User: The target is a nucleotide-binding protein from Nitrososphaerota, and the binder is a nanobody; both are numbered straight along the chain.
Target sequence: MATREDFSRAAESGKVLAARCPKCSALHLAMTRFCPACGSRGLVAEEVEGRGTVATYTIITVAPEGFEGHTPYAWVVMAIDGTPLRVSGFMAGVASPADLPVGTRVRVAGHDERGVLIERS
Starting nanobody, the first incumbent: QVQLVESGGGLVQAGGSLRLSCAASRSIFLFDNMGWYRQAPGKQRELVADIEIFEEAGYADSVKGRFTIARDNAKNTAYLQMNSLKPEDTAVYYCNADSFFFGGEDLWGQGTQVTVSS

Modelled complex:
Amino acid sequence: MATREDFSRAAESGKVLAARCPKCSALHLAMTRFCPACGSRGLVAEEVEGRGTVATYTIITVAPEGFEGHTPYAWVVMAIDGTPLRVSGFMAGVASPADLPVGTRVRVAGHDERGVLIERS
Amino acid sequence: QVQLVESGGGLVQAGGSLRLSCAASRSIFLFDNMGWYRQAPGKQRELVADIEIFEEAGYADSVKGRFTIARDNAKNTAYLQMNSLKPEDTAVYYCNADSFFFGGEDLWGQGTQVTVSS
Repeated sequence: MATREDFSRAAESGKVLAARCPKCSALHLAMTRFCPACGSRGLVAEEVEGRGTVATYTIITVAPEGFEGHTPYAWVVMAIDGTPLRVSGFMAGVASPADLPVGTRVRVAGHDERGVLIERS
Repeated sequence: QVQLVESGGGLVQAGGSLRLSCAASRSIFLFDNMGWYRQAPGKQRELVADIEIFEEAGYADSVKGRFTIARDNAKNTAYLQMNSLKPEDTAVYYCNADSFFFGGEDLWGQGTQVTVSS
């Protein structure tokens, strides 16, 4: 079973922890407990490269408590190359849509108290 | 501080339906996994269904085809549609949310009672 700590460690190495179904070989997010494709349990942790493209984002200019020193930033959904998976995270220094066109190449750069950190490739 | 609040439980006759809701108290945080567990008297808590932030869902064998989990990310809310209810579904149902992508914590709701009479 993948743990939050295992996920964070993978992200610090530029990877995304995922979960592979041992029965049907489908790949899912690390926190998946039942395989959505076939219903099997006992999914096996597997790291994938944390590289991909921006699928969508939201720009944050008024941050929640504890994140005030990071604005402006984007909450980004990244499509992971070579997989059907996506990951969400935060990218610093995004103040307008022109800073982050959809399709921009990005990578996982770490994990902190906000969650996954994403940077341009 | 984020809290989970369950609603929608109650008493229903066998064959009936209920829809449970679980809302996070702050809409700007998303959880990458939300799930429903249940615990009947004298039994261990069991996972019933879960759904991840991109809406892939999984179910326990005992509820497949009868229960449907869904989420509304804009409202930071999960739903459990329970159809064709059986007396064996009687339990306290707990919402759980997990955060791997985000720096939040594992959260549990206080639970909502579902009672299915024969």
Everything said here about structure or binding is computed by models, and none of it is a laboratory result.
Take p.Ile28Val + p.Gly58Arg + p.Ser99Val. In the incumbent, Ile28 in CDR1 rests against the target's Pro64, Gly58 in CDR2 lies loosely near the target's Phe34, and Ser99 in CDR3 uses its backbone to hydrogen-bond the target's Arg4. Does this variant strengthen or weaken the complex with the target?

Expert: It is predicted to weaken it, by a wide margin, so the incumbent stays as it is. The variant can't be placed reliably on the target, which leaves no new contacts to read. The most drastic mutation is p.Gly58Arg, which puts a long, charged side chain where there was none, and crowding is a plausible cause. The three mutations are not separated, though.

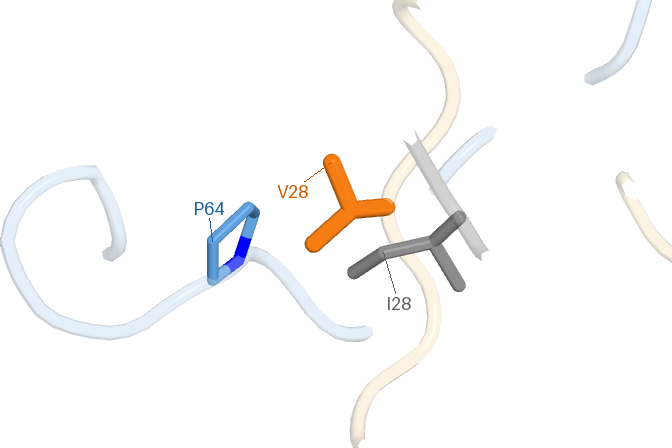
Close-up of p.Ile28Val near the target's Pro64, with the old side chain in gray, the new one in orange and the target in blue. Each close-up shows one of several predicted models, with close polar atoms joined by dashes; a bond that most other predictions lack is treated as absent in the text.

User: Next, p.Asp98Asn + p.Gly104Ser, both in CDR3. Asp98 forms salt bridges with the target's Arg4 and Arg33, while Gly104 only grazes Arg4. Is the pair tolerated without loss of affinity?

Expert: No, some affinity is predicted to be lost, and the incumbent stands. Again the model gives no dependable placement. Asn is nearly the same size as Asp but carries no charge, so it cannot form a salt bridge with either arginine. That probably matters here, although p.Gly104Ser came along with it.

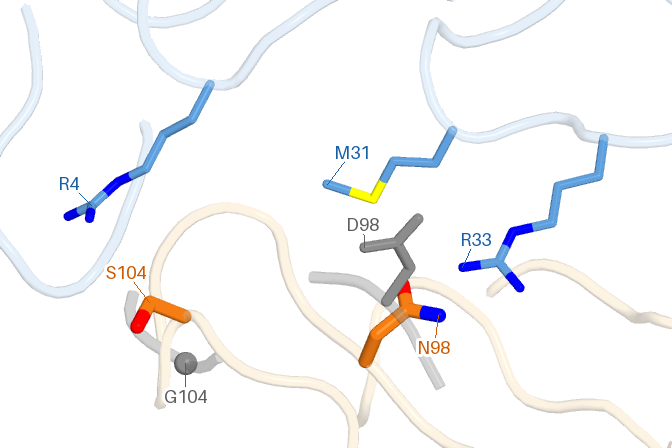
Close-up of p.Asp98Asn and p.Gly104Ser, with the target's Arg4, Met31 and Arg33.

User: What about p.Asp50Asn + p.Phe100Leu? The side chain of Asp50, in CDR2, hydrogen-bonds the backbone of the target's Arg33. Phe100, in CDR3, sits among the target's Ala2, Thr3, Arg4, Phe7, Ala30 and Met31, and its backbone hydrogen-bonds His111. Is binding to the target preserved, improved or reduced?

Expert: Reduced, and the predicted drop is large; neither mutation is kept. The variant's position on the target is too uncertain to list contacts. Leu is greasy like Phe but smaller and not aromatic, so it may fill the space among those residues less well. The loss of charge at position 50 could contribute too.

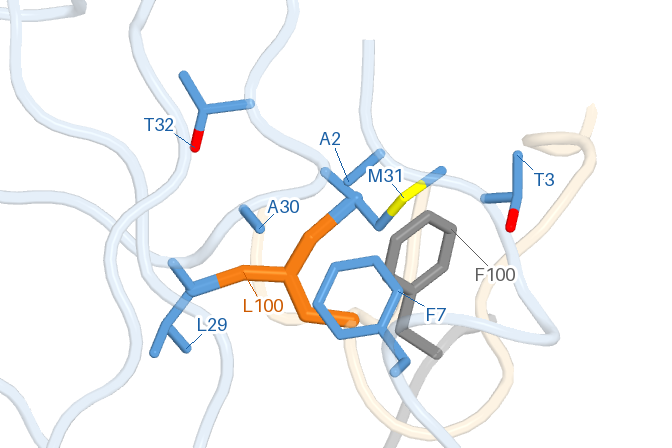
Close-up of p.Phe100Leu, with target residues including Ala2, Thr3, Phe7, Ala30 and Met31.

User: Now p.Asn33Val + p.Phe54Met. Asn33, in CDR1, lies against the target's Met31. Phe54, in CDR2, covers the target's Leu29, Val77, Arg86 and Val87. Would this variant hurt how the binder sticks to the target?

Expert: Yes, it's predicted to hurt badly, and the incumbent is unchanged. No trustworthy pose comes out of the model. Met keeps the hydrophobic character of Phe54 but not its flat ring, and Val removes the polar group of Asn33. Either change could be responsible, and this variant can't say which.

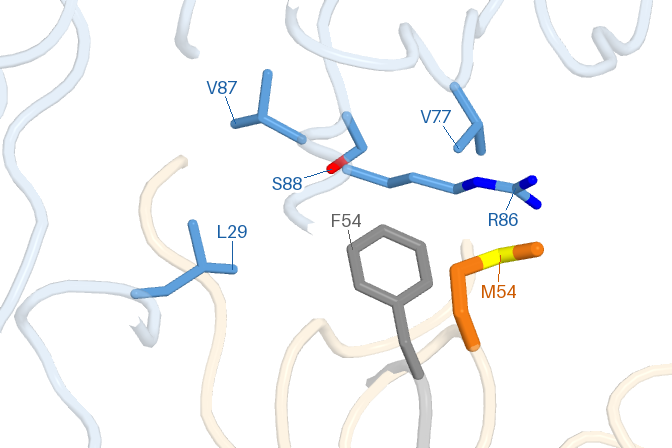
Close-up of p.Phe54Met, with the target's Leu29, Val77, Arg86, Val87 and Ser88.

User: Consider p.Phe101Met + p.Asp106Glu in CDR3. Phe101 nestles against the target's Phe7, Leu29, Met31, Val87 and Ser88, and its backbone pairs with that of Val116. Asp106 comes only marginally close to Arg4. If adopted, would the variant be worth keeping for binding purposes?

Expert: Yes, binding is predicted to improve, and both mutations are carried forward. Met101 keeps the backbone pairing and all those neighbors except Met31, while Glu106 stays at the margin near Arg4. Elsewhere, Gly104 gains a backbone hydrogen bond to Arg4, but Asp98 loses its bridge to Arg33, Phe102 leaves the target's Phe90, and Gly103 loses its backbone pairing with Arg114. That tally doesn't explain the gain. Perhaps the more flexible Met side chain simply settles better among these hydrophobic neighbors.

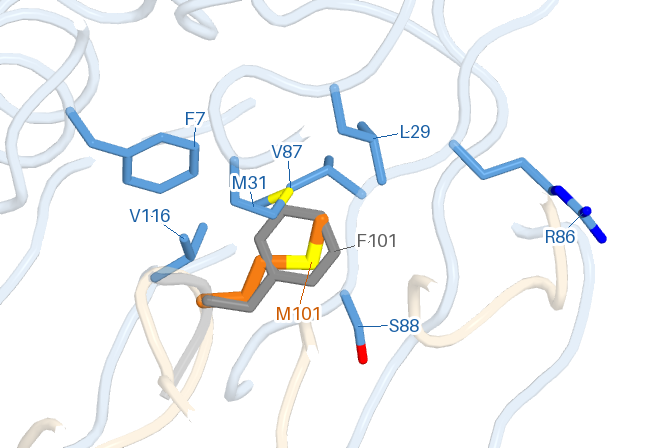
Close-up of p.Phe101Met, with target residues including Phe7, Leu29, Met31, Val87, Ser88 and Val116.

User: Starting from that new incumbent, try p.Met101Phe + p.Gly103Phe. This restores the original Phe at 101 and puts a second one at 103, where Gly lies lightly near the target's Glu113, Arg114 and Gly115. Does it strengthen or weaken the complex?

Expert: Neither; predicted binding is about the same, so Met101 and Gly103 remain. The loop's contacts are rearranged. Phe101 still meets Phe7 and now also His111, Arg114, Gly115 and Val116, but its backbone pairing is gone. Phe103 rests against Glu113. Leu30 reaches Trp75, and the side chains of Asn33 and Asp50 hydrogen-bond the backbones of Met31 and Phe34. In exchange, the Phe100 backbone bond to His111 disappears, as does Phe102's packing with Trp75 and Ser88. The gains and losses plausibly cancel.

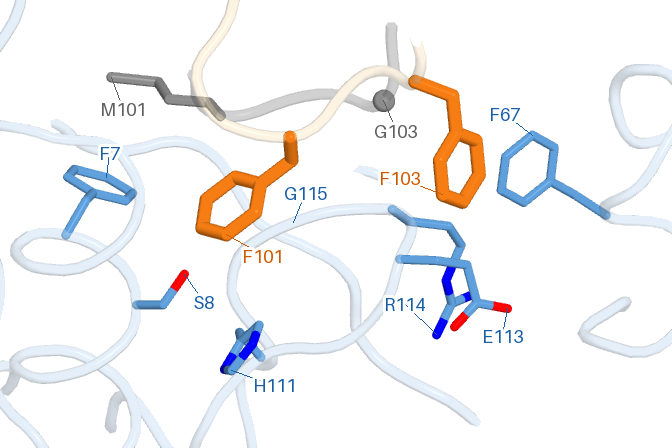
Close-up of p.Met101Phe and p.Gly103Phe, the old binder laid onto the new pose, with target residues including Phe7, Phe67, His111, Glu113 and Arg114.

User: Then p.Gly58Gln + p.Phe100Asn + p.Gly104Ala. Gly58 is still loosely near Phe34. Phe100 is surrounded by the target's Thr3, Arg4, Phe7 and Met31 and keeps its backbone bond to His111, and Gly104 has its backbone bond to Arg4. Is this tolerated without loss of affinity?

Expert: No, a large loss of affinity is predicted, and nothing is carried forward. The variant has no reliable placement. Asn is small and polar, a poor replacement for an aromatic ring beside Phe7 and Met31, so p.Phe100Asn is a likely contributor. The other two mutations can't be cleared.

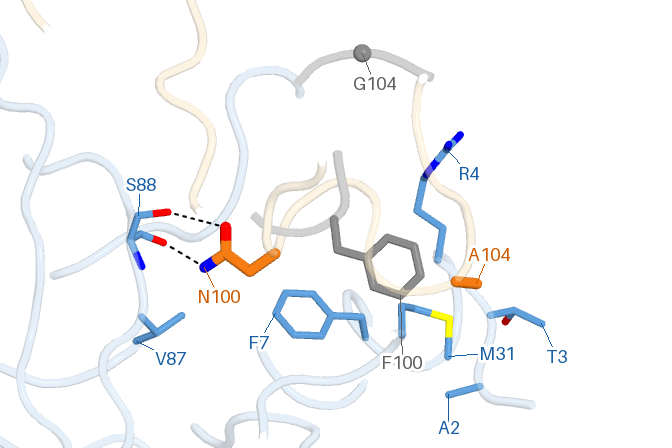
Close-up of p.Phe100Asn and p.Gly104Ala, with target residues including Thr3, Arg4, Phe7 and Met31.

User: How about p.Asn33Asp + p.Asp50Leu? Asn33 touches the target's Met31. Asp50 lies along Arg33, and its side chain hydrogen-bonds that residue's backbone. Is binding preserved, improved or reduced?

Expert: Reduced, again by a large predicted margin, and the incumbent holds. Its contacts can't be read with confidence. Leu has neither the charge nor the hydrogen-bonding ability of Asp, which looks like a poor match for Arg33. What p.Asn33Asp adds to the loss is unknown.

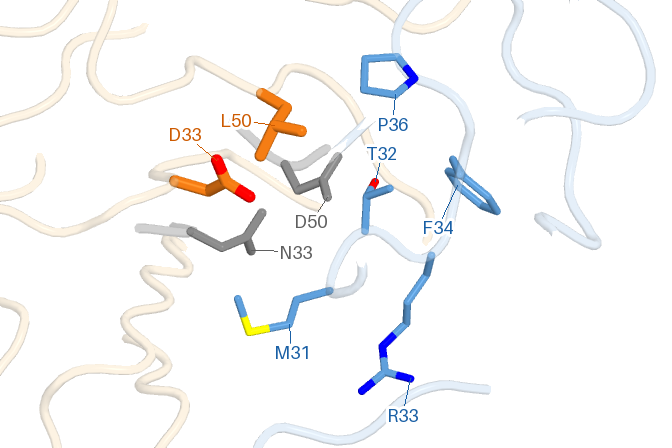
Close-up of p.Asn33Asp and p.Asp50Leu, with target residues including Met31, Arg33, Phe34 and Pro36.

User: And p.Ala57Thr + p.Gly58Asn, two neighbors in CDR2? Ala57 has only slight contact with the target's Pro36, and Gly58 with Phe34. Would this variant hurt the binder's hold on the target?

Expert: Yes, it's predicted to hurt a great deal, so both original residues stay. The model doesn't settle on a pose. Such light contacts don't explain so large a drop; one possibility is that this stretch has little room for bulkier side chains.

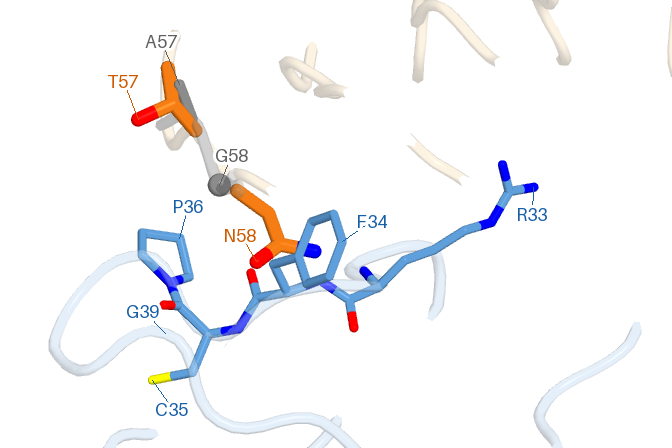
Close-up of p.Ala57Thr and p.Gly58Asn, laid onto the earlier design's pose, with target residues including Arg33, Phe34 and Pro36.

User: Consider p.Gly58Phe + p.Asp98Gln. Gly58 is near Phe34 as before, and Asp98 has its salt bridge with the target's Arg4. Would this be worth keeping for binding purposes?

Expert: No, binding is predicted to decline sharply, and the incumbent is untouched. The variant's pose is unreliable too. Gln is neutral, so the salt bridge to Arg4 cannot form, and Phe is far bulkier than Gly. Both are credible causes, and they aren't separated here.

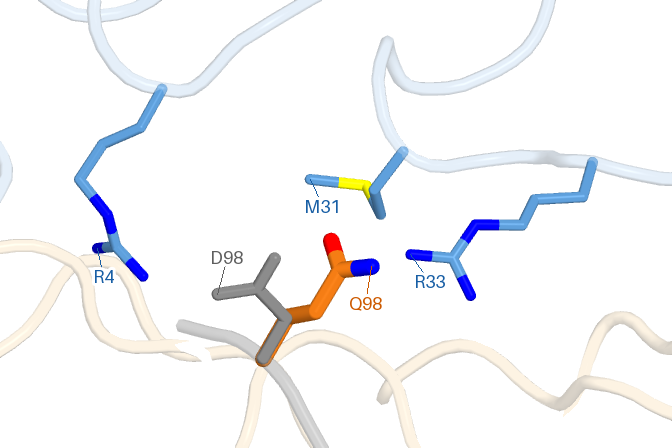
Close-up of p.Asp98Gln, laid onto the earlier design's pose, with the target's Arg4, Met31 and Arg33.

User: Next is p.Glu56Leu + p.Glu105His. Glu56, in CDR2, lies against the target's Pro36, and Glu105, in CDR3, is at the fringe near Arg4. Does this strengthen or weaken the complex?

Expert: It does neither; the predicted change is negligible, and the two glutamates stay. Leu56 still covers Pro36, His105 remains at the fringe near Arg4, and Asp98 picks up contact with Met31. Pro36 offers a nonpolar surface, so a greasy side chain can plausibly stand in for Glu there.

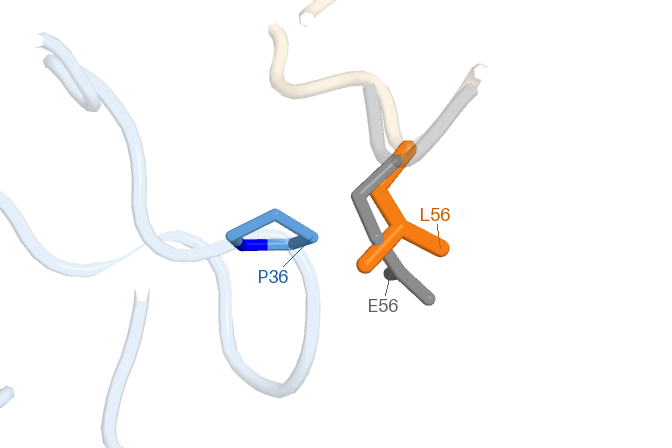
Close-up of p.Glu56Leu beside the target's Pro36.

User: Now p.Phe29Tyr + p.Phe100Trp. Phe29, in CDR1, leans on the target's Phe67. Phe100 is among Thr3, Arg4, Phe7 and Met31, with its backbone bonded to His111. Is the variant tolerated without loss of affinity?

Expert: Yes, and predicted affinity even improves, so both mutations are carried forward. Trp100 keeps every contact of Phe100, including the backbone bond, and adds Ala30. Met101 also reaches Val116. There are costs: Tyr29 has no lasting contact with the target, Asn33 leaves Met31, Asp50 loses its bond to the Arg33 backbone, and Phe54 leaves Leu29. The larger aromatic surface of Trp is the likeliest source of the gain, though the mutations were not tried apart.

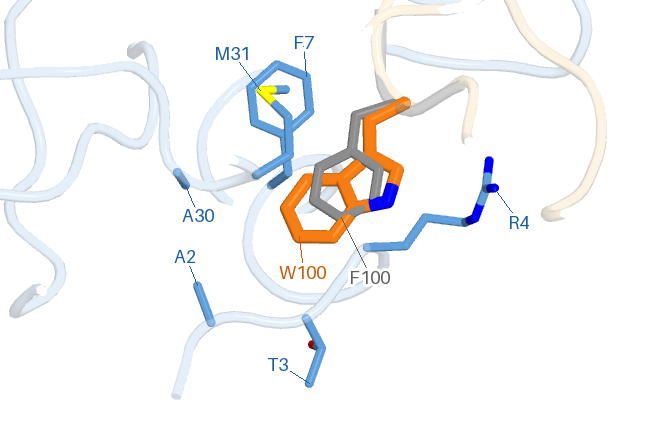
Close-up of p.Phe100Trp, with the target's Ala2, Thr3, Arg4, Phe7, Ala30 and Met31.

User: From this incumbent, take p.Phe54Pro + p.Gly104Thr. Phe54 now covers the target's Val77 and Arg86, and the Gly104 backbone is bonded to Arg4. Is binding preserved, improved or reduced?

Expert: Reduced, according to the prediction, and the incumbent stays. Pro54 finds no stable partner on the target. Thr104 gives up the bond to Arg4 and sits against Glu113 instead, while Tyr29 regains Phe67. Losing the broad ring at position 54 is a reasonable explanation, but p.Gly104Thr may share the blame.

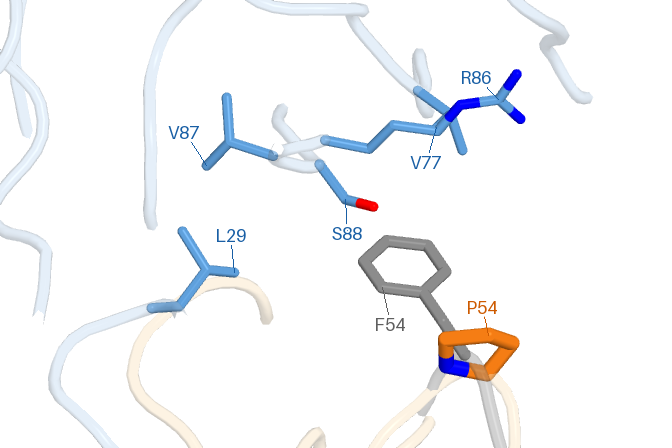
Close-up of p.Phe54Pro, with the target's Leu29, Val77, Arg86, Val87 and Ser88.

User: What of p.Glu56Asp + p.Gly58Pro + p.Tyr59Val in CDR2? Glu56 rests on Pro36, while Gly58 and Tyr59 both lie at the edge of Phe34. Would this hurt how the binder sticks to the target?

Expert: Yes, it's predicted to hurt, and none of the three is kept. Pro58 gains contact with Pro36, but Asp56 now reaches that residue only weakly, and Val59 has no steady contact. Asp is shorter than Glu, which fits its weaker reach, but the contacts don't show which mutation costs the most.

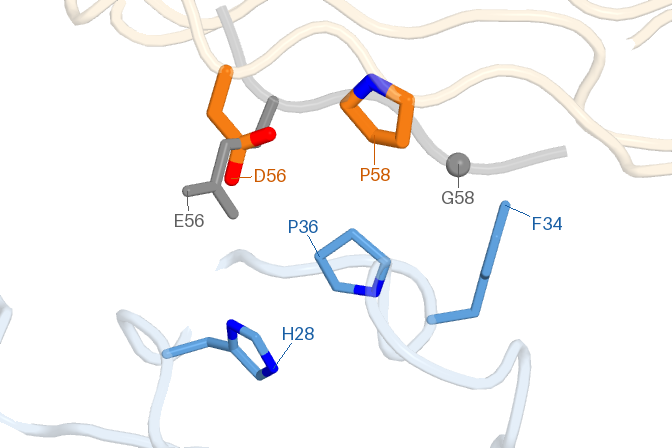
Close-up of p.Glu56Asp and p.Gly58Pro, with the target's His28, Phe34 and Pro36.

User: Then p.Tyr59Leu + p.Gly104Thr. Tyr59 is at the edge of Phe34, and the Gly104 backbone is bonded to Arg4. If adopted, would it be worth keeping?

Expert: Not especially; predicted binding hardly moves, and the incumbent keeps Tyr59 and Gly104. Leu59 stays at the edge of Phe34, and Thr104 is only loosely near Arg4, without the backbone bond. That bond therefore seems dispensable. The result also makes p.Phe54Pro the stronger suspect in the earlier variant that shared p.Gly104Thr.

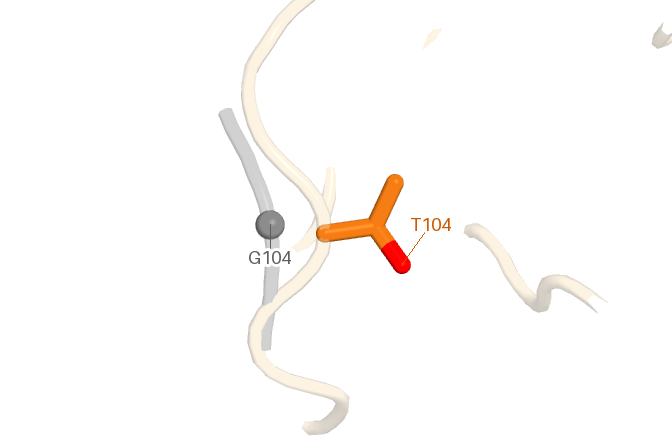
Close-up of p.Gly104Thr, with no target residue close enough to be drawn.

User: Consider p.Gly103Pro + p.Gly104Pro + p.Glu105Arg, three adjacent residues in CDR3. Gly103 is lightly near Glu113, Arg114 and Gly115, Gly104 has its backbone bond to Arg4, and Glu105 is at the fringe near Arg4. Does this strengthen or weaken the complex?

Expert: It is predicted to strengthen it, and all three mutations are carried forward. Pro103 settles against the target's Phe67, Trp75 and Arg114. Pro104 replaces the backbone bond with contacts to Arg4 and Glu113, and Arg105 stays at the fringe. Two glycines without side chains have become two rigid, nonpolar residues with surface to offer, which probably helps. The share of each mutation is unknown.

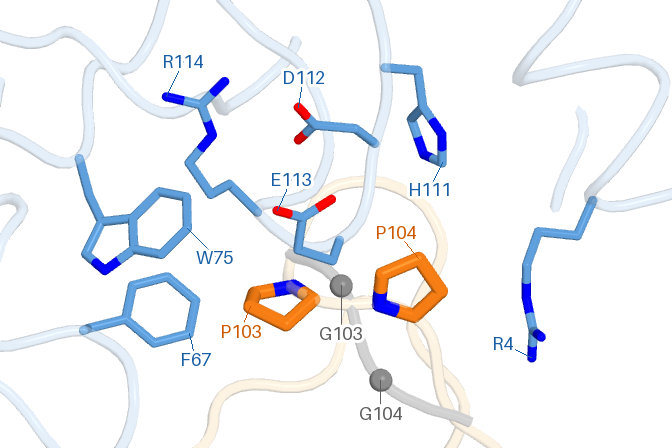
Close-up of p.Gly103Pro and p.Gly104Pro, with target residues including Arg4, Phe67, Trp75, Glu113 and Arg114.

User: Which design stands at the end, and how does it differ from the start?

Expert: The incumbent after that variant is the overall best. It carries p.Phe29Tyr + p.Phe100Trp + p.Phe101Met + p.Gly103Pro + p.Gly104Pro + p.Glu105Arg + p.Asp106Glu. It is predicted to bind far better than the starting nanobody, with moderate confidence in the modelled interface.
Final sequence: QVQLVESGGGLVQAGGSLRLSCAASRSIYLFDNMGWYRQAPGKQRELVADIEIFEEAGYADSVKGRFTIARDNAKNTAYLQMNSLKPEDTAVYYCNADSWMFPPRELWGQGTQVTVSS

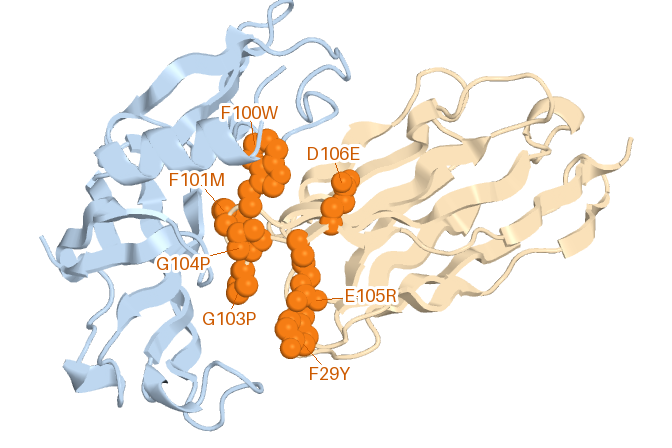
The whole final complex, target in pale blue and binder in pale orange, with the side chains that differ from the start as orange spheres.

User: So what does this target want from a binder?

Expert: The predictions favor a CDR3 that carries most of the interface. Position 100 wants a large aromatic side chain among Thr3, Arg4, Phe7, Ala30 and Met31: Trp appears in an improved variant, Leu and Asn in much weaker ones. Position 101 wants a hydrophobic residue against Phe7, Leu29 and Val87. Met is the choice carried forward, though Phe came out level when paired with p.Gly103Phe. At 103 and 104, proline is favored for its contacts with Phe67, Trp75, Arg4 and Glu113.

Acidic side chains suit the target's arginines. Asp98 faces Arg4 and Arg33, and Asp50 faces Arg33; every neutral replacement tried at either position came with a predicted loss, always alongside another mutation. In CDR2, Phe54 is best left aromatic over Val77, Arg86 and Val87, since both Met and Pro came with losses.

The thing to avoid is filling position 58. Arg, Gln, Asn, Phe and Pro all appeared in weakened variants, never alone, so keeping Gly is the cautious choice. Asn33 also merits caution, because Val and Asp there both came with large losses. Positions 56 and 59 look more forgiving, as each accepted Leu with little predicted change.